The target was an acylphosphatase from the Terrabacteria group, a small enzyme that hydrolyses acyl phosphates. The binder was a nanobody of 126 residues.

Target sequence: MKAFKGTVRGRVQGVGFRYSTRDVAIRLGLHGWVRNTPDGAVSVFAQGEEVAIDRFLEYLQEGPRVARVDAVMVDVVDIDLTLDRFEIR

Starting nanobody: EVQLLESGGGLVQAGDSLRLSCAASGRPFSDYQLGWFRQAPGKEREFVAAIGWSGKLQYYADSVKGRFTISRDNAKNTVYLQMNSLKPEDTAIYYCAADRSRGLSANVYGHAYDYWGQGTQVTVSS

The two are predicted to dock like this:
Amino acid sequence: MKAFKGTVRGRVQGVGFRYSTRDVAIRLGLHGWVRNTPDGAVSVFAQGEEVAIDRFLEYLQEGPRVARVDAVMVDVVDIDLTLDRFEIR
Amino acid sequence: EVQLLESGGGLVQAGDSLRLSCAASGRPFSDYQLGWFRQAPGKEREFVAAIGWSGKLQYYADSVKGRFTISRDNAKNTVYLQMNSLKPEDTAIYYCAADRSRGLSANVYGHAYDYWGQGTQVTVSS
Repeated sequence: MKAFKGTVRGRVQGVGFRYSTRDVAIRLGLHGWVRNTPDGAVSVFAQGEEVAIDRFLEYLQEGPRVARVDAVMVDVVDIDLTLDRFEIR
Repeated sequence: EVQLLESGGGLVQAGDSLRLSCAASGRPFSDYQLGWFRQAPGKEREFVAAIGWSGKLQYYADSVKGRFTISRDNAKNTVYLQMNSLKPEDTAIYYCAADRSRGLSANVYGHAYDYWGQGTQVTVSS
């Protein structure tokens, strides 16, 4: 069980990124959240099995078709036992 | 087989900047995820930063976040570590390492890298 917090930069707001991210996270069995930030990025927290985390990180580098992802900064963090689903915030 | 050669180390004062380079030869650089590690005297080697093959995915140790920036130029087969606001605690031999895995989290979570450079010394005097 691993967790990370990520910051996705590029043309990533207003392009369905949060909804696409939740759908992918649910398919991968990940718990966490995704939100837009005031500075134009998408912030994400995800936790789950290492293989699922790797696949989720592959997705974040591309996003939905209309998005342009320029960078994903990842912090390895401790798991959050209070999270039992994946939400858009 | 890939060979890695670090350069750009040296003696600087606290607050200075340095840029390390790691040149790869032998195989296409774009096949590798790369990282920087460092080892201070009497300590275990520790993770500094890593970058995925596309350059988009980036990881940093907490001790260097905001001060160091990793980047890569696949056309030049080179990865860089820009080190700003250097502190005496940053004194170490810095190693470049490469891994063919596409599992990016594996490299951050401590999987052994397949290929290592010889290292370059960075010394930060107070």

Residues were numbered sequentially along each chain, without an antibody numbering scheme. Every structure and outcome described here came from computational prediction rather than experiment.

The site comprised an acidic helical face of the target, from Glu50 to Glu62, and the adjacent strand from Val69 to Val76, with Lys2 nearby. In the starting design, the nanobody's CDR2 paired backbone to backbone with this strand and reached across to the helix, while CDR3 met the target's Asp54 and Val76. At each step, mutations were made in the best design so far, termed the template, and judged against it.

## Step 1: W53R

The nanobody's Trp53, in CDR2, had no consistent contact with the target. Replacing it with arginine ranked better, and W53R entered the template. Arg53 made no stable contact either, and framework Lys65 stopped packing against the target's Asp75. Contacts did not explain the gain, although a positive charge near the target's Glu58 may have helped.

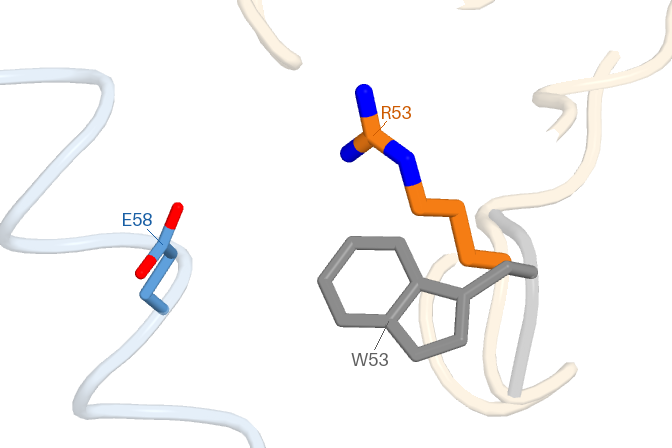
W53R near the target's Glu58, with the old side chain in gray, the new one in orange and target residues in blue. Here and below, any dashes link polar atoms that lie close in one sampled model; the text counts only contacts that most of the models share.

## Step 2: L57Q and S105Y

The nanobody's Leu57, in CDR2, rested against the target's Leu57, Gln61 and Val72, while Ser105, in CDR3, hydrogen-bonded to Asp54. With L57Q and S105Y together, the modelled interface deteriorated sharply.

Gln57 hydrogen-bonded to the backbone of the target's Leu57 but lost Val72. Tyr105 spread over the target's Lys2, Glu50, Ile53, Leu57 and Val76 and bonded to the Ala3 backbone, while the nanobody's Leu104 left the target's Leu57. The new contacts may not have compensated for lost nonpolar packing, but this step could not separate the mutations.

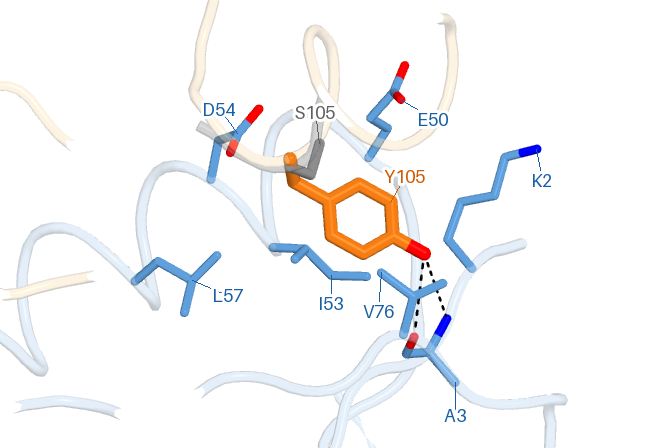
S105Y with the target's Lys2, Ala3, Glu50, Ile53, Asp54, Leu57 and Val76.

## Step 3: K56L

Lys56, in CDR2, formed a salt bridge with the target's Glu62, packed against Gln61 and hydrogen-bonded to its backbone. The K56L variant was expected to be a weaker binder. Leucine kept the backbone pairing with Val72 and lay against Gln61 and Asp70, but it lost the salt bridge and the bond to Gln61, which probably accounted for the decline.

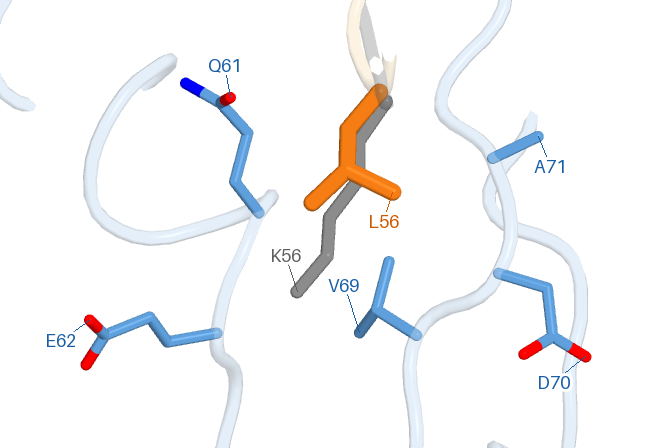
K56L with the target's Gln61, Glu62, Val69, Asp70 and Ala71.

## Step 4: G103R

Gly103, in CDR3, only grazed the target's Asp54. G103R was predicted to be beneficial and was carried forward. Arginine's contact with Asp54 was equally slight, so any explanation remained tentative: it may have offered longer-range attraction to the acidic helix, or restrained a loop that glycine had left flexible.

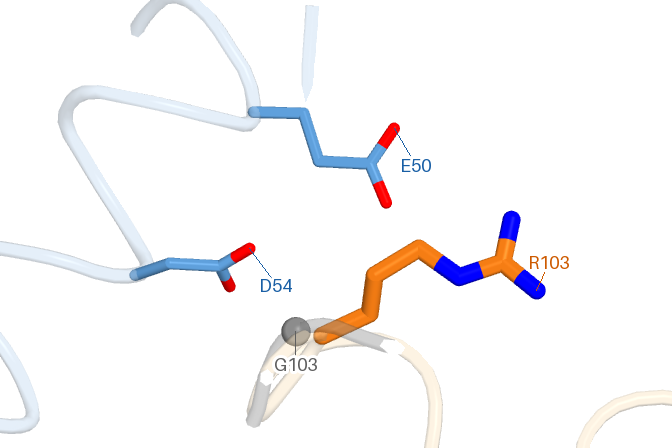
G103R with the target's Glu50 and Asp54.

## Step 5: L57D and V108I

L57D altered the CDR2 leucine lying against the target's Leu57, Gln61 and Val72, and V108I enlarged a CDR3 valine that packed against Val76. The pair ranked far worse. No reliable binding arrangement emerged, so new contacts could not be assigned. Burying a carboxylate against nonpolar residues was a plausible cause, though a contribution from V108I could not be excluded.

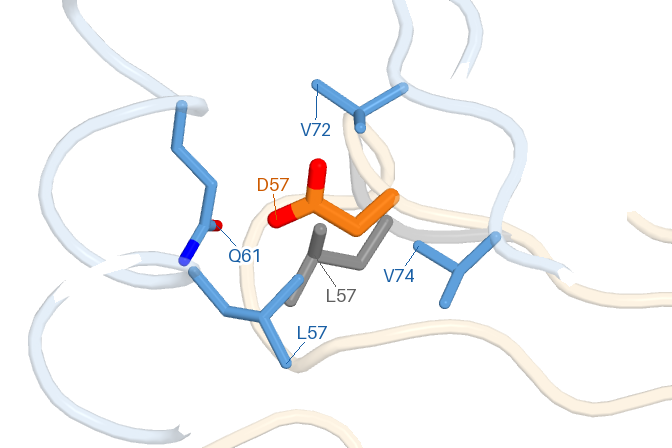
L57D, superimposed on the earlier design's pose, with the target's Leu57, Gln61, Val72 and Val74.

## Step 6: G52N

Gly52, in CDR2, did not regularly touch the target. With asparagine in its place, the nanobody was predicted to bind worse. Asn52 gained a hydrogen bond to the target's Gln61, but in CDR3 Leu104 lost Asp54 and Leu57, and Val108 lost Val76. The added side chain may have disturbed the way the two loops sat together.

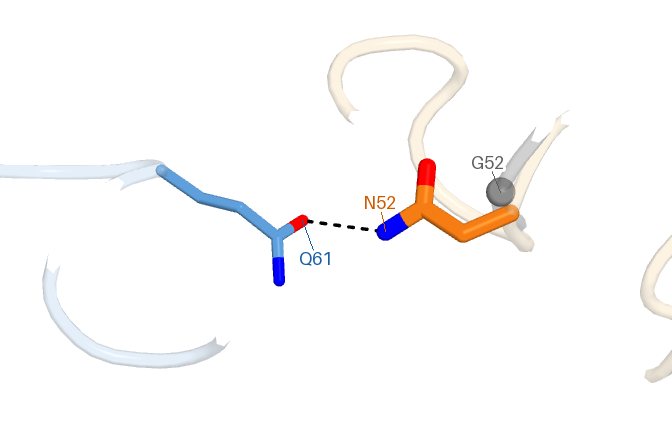
G52N with the target's Gln61.

## Step 7: R102K

Arg102, in CDR3, brushed the target's Asp54. R102K, which preserved the charge, was predicted to be strongly deleterious. Lys102 had no persistent target contact, and the backbone hydrogen bond from the nanobody's Leu104 to Asp54 disappeared. Arginine's guanidinium group, with its greater hydrogen-bonding capacity, may have supported the shape of the loop.

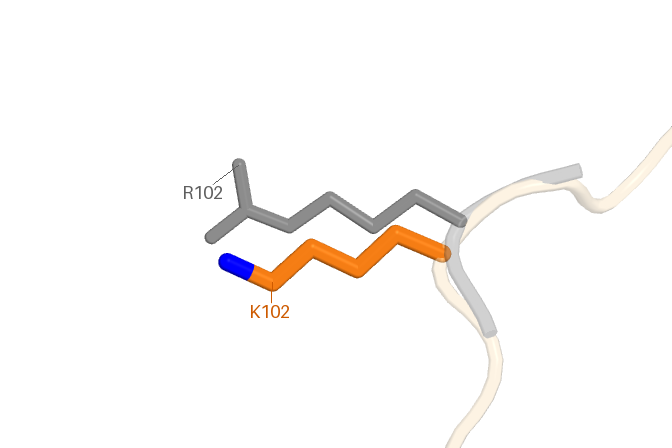
R102K, with no target residue close enough to be drawn.

## Step 8: S105T and N107S

Both mutations lay in CDR3, where Ser105 hydrogen-bonded to the target's Asp54 through its backbone and side chain, and Asn107 had no lasting contact. The modelled interface improved, and both were adopted.

Thr105 exchanged those bonds for light contacts with the target's Lys2, Glu50, Ile53, Asp54, Leu57 and Val76. Ser107 remained out of contact, while the nanobody's Leu104 gained packing against Asp54. The loop may have settled more closely onto the helix, but neither mutation could be credited alone.

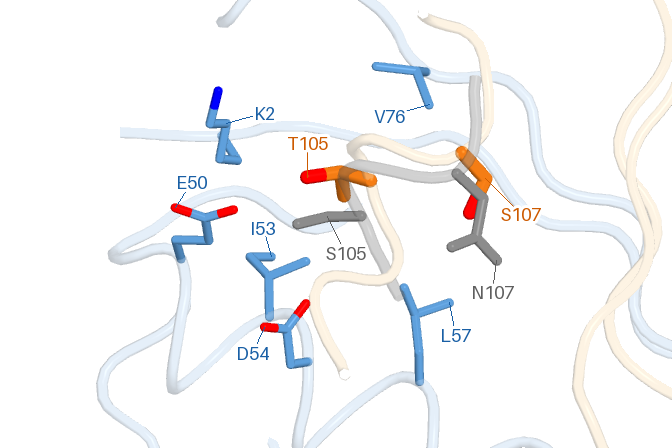
S105T and N107S with the target's Lys2, Glu50, Ile53, Asp54, Leu57 and Val76.

## Step 9: L104D

Leu104, in CDR3, packed against the target's Asp54, Leu57 and Glu58, and its backbone bonded to Asp54. L104D ranked worse. Aspartate retained that bond and the contact with Leu57, but placed a negative charge beside Glu58. Repulsion and reduced packing probably both contributed.

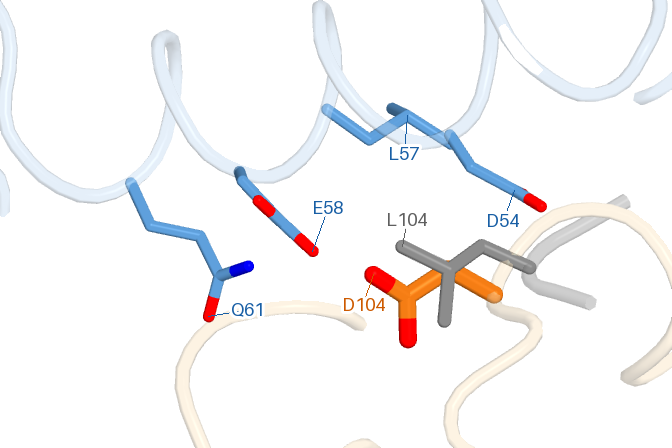
L104D with the target's Asp54, Leu57, Glu58 and Gln61.

## Step 10: T105Q

The nanobody's Thr105 lightly touched the target's helix, Lys2 and Val76. T105Q was predicted to be neutral, and threonine was retained. Gln105 packed against the target's Glu50 and Ile53 and made a backbone hydrogen bond to Asp54, while Leu104 of the nanobody stopped packing against Asp54. These changes may have cancelled out.

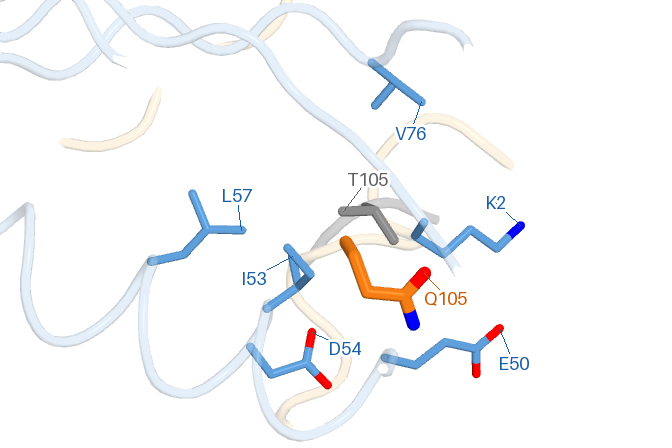
T105Q with the target's Lys2, Glu50, Ile53, Asp54, Leu57 and Val76.

## Step 11: V108A

V108A shortened the CDR3 valine that rested on the target's Val76. A weaker binder was expected from this mutation. Alanine made no regular contact with the target, suggesting that valine's branched side chain was needed to reach this nonpolar spot.

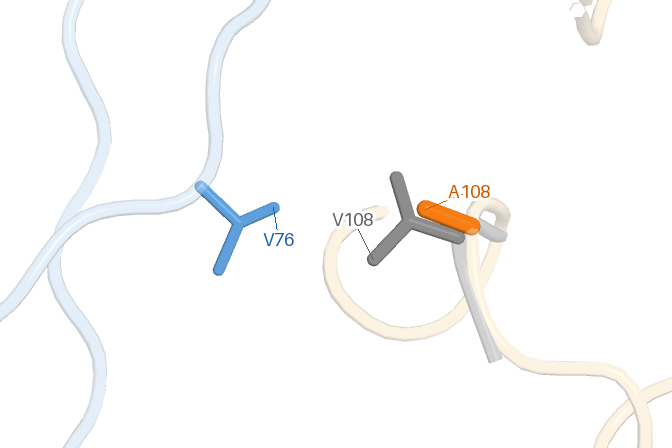
V108A with the target's Val76.

## Step 12: R103Y and T105D

In CDR3, Arg103 grazed the target's Glu50 and Asp54, and Thr105 made its scattered light contacts. Combining R103Y with T105D gave a variant predicted to bind much worse.

Tyr103 packed against Asp54, while Asp105 only brushed Lys2 and Val76. The nanobody's Leu104 traded packing on Asp54 and Glu58 for contacts with Lys2 and Val76, and Tyr109 bonded to the Val76 backbone. A salt bridge that the template's Arg53 had by then formed with Glu58 was lost. Removing a positive charge and adding a negative one may have pushed CDR3 away from the acidic helix, though the individual effects were unresolved.

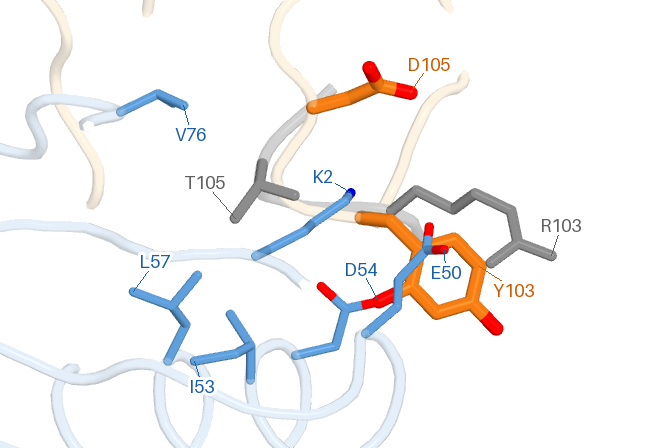
R103Y and T105D with the target's Lys2, Glu50, Ile53, Asp54, Leu57 and Val76.

## Step 13: V108D

The nanobody's Val108, still packed against the target's Val76, was next replaced with aspartate. The modelled interface deteriorated markedly. Like alanine, Asp108 lost the contact, but Arg53 also lost its salt bridge and Leu104 its packing on the target's Asp54. An apparent repulsion between framework Asp62 and the target's Asp75 vanished too. Introducing a negative charge near an acidic surface probably compounded the loss of packing.

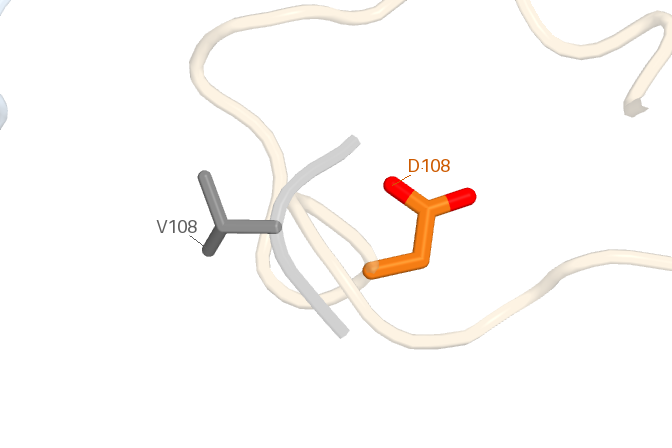
V108D, with the old binder superimposed on the new pose and no target residue close enough to be drawn.

## Step 14: L57I

L57I exchanged the CDR2 leucine contacting the target's Leu57, Gln61 and Val72 for its isomer. The variant ranked far worse. Isoleucine touched the same residues, yet the nanobody's Arg53 lost its bridge to Glu58 and Leu104 its packing on Asp54. Branching closer to the backbone may have shifted the nanobody, implying that shape mattered as well as hydrophobicity.

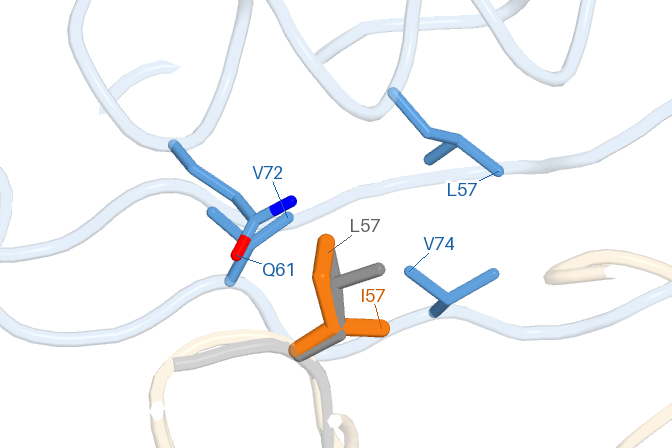
L57I with the target's Leu57, Gln61, Val72 and Val74.

## Step 15: Y109L

Tyr109, in CDR3, made only marginal contact with the target's Val76 in this template. Y109L was predicted to be highly deleterious. Leu109 did not engage the target, Arg53 lost its salt bridge, and Leu104 no longer packed against the target's Asp54 or Glu58. The aromatic ring may therefore have served mainly to organize CDR3.

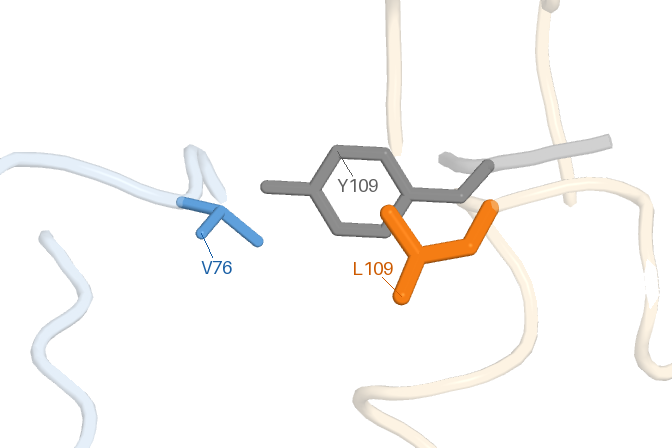
Y109L with the target's Val76.

## Step 16: L57Q

L57Q was tested alone, again replacing the nanobody leucine that lay against the target's Leu57, Gln61 and Val72. The result was expected to be a far weaker binder, and no pose could be assigned with confidence. Glutamine probably fitted this largely nonpolar patch poorly, which suggested that it had also contributed to the decline in step 2.

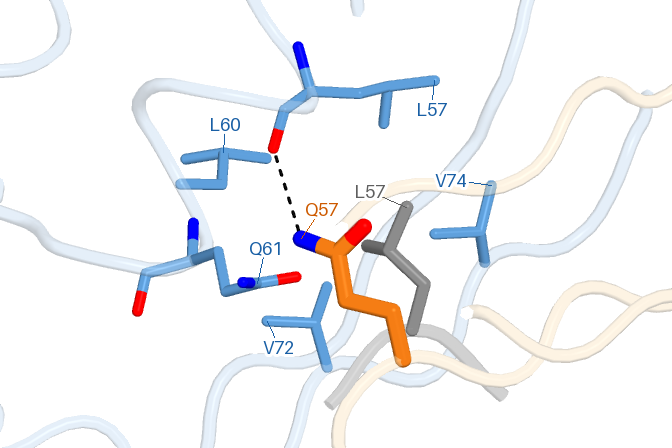
L57Q with the target's Leu57, Leu60, Gln61, Val72 and Val74.

## The final design and the target's preferences

The best design was the template from step 8, carrying W53R, G103R, S105T and N107S. It ranked far better than the starting nanobody, and its interface was predicted with confidence.

Final nanobody: EVQLLESGGGLVQAGDSLRLSCAASGRPFSDYQLGWFRQAPGKEREFVAAIGRSGKLQYYADSVKGRFTISRDNAKNTVYLQMNSLKPEDTAIYYCAADRSRRLTASVYGHAYDYWGQGTQVTVSS

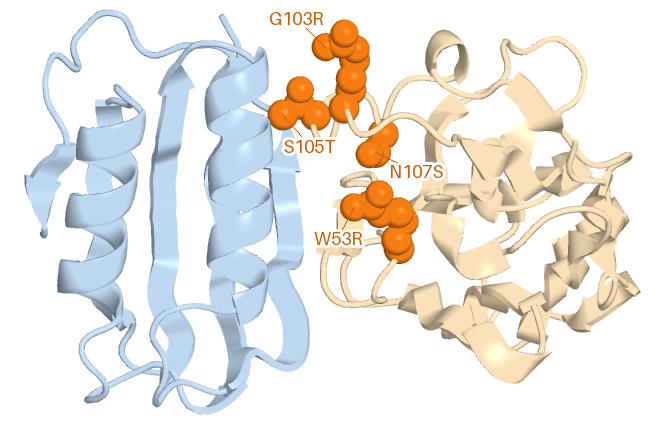
The final complex, with the target in pale blue, the nanobody in pale orange and the side chains that differed from the start as orange spheres.

The predictions favored a binder that paired with the target's strand and covered its nonpolar patches. Backbone bonds from the nanobody's Lys56 and Gln58 held Val72 and Val74, supported by Tyr59 on Val74, Tyr60 on Met73 and Lys65 at Asp75, although positions 58, 59, 60 and 65 were never varied. Leucine was preferred to every alternative tried at nanobody position 57, with leucine also favored at 104 against the helix and valine at 108 against Val76.

Along the acidic helix, the predictions favored positive side chains on the nanobody: Arg53 for Glu58, Lys56 for Glu62, and Arg103 near Glu50 and Asp54. Gly52, Arg102 and Tyr109 appeared worth preserving despite little direct contact, while position 105 accepted threonine or glutamine. The changes to avoid were negative charges in the contacting loops, smaller or polar replacements at the nonpolar contacts, and even conservative exchanges at positions 57 and 102.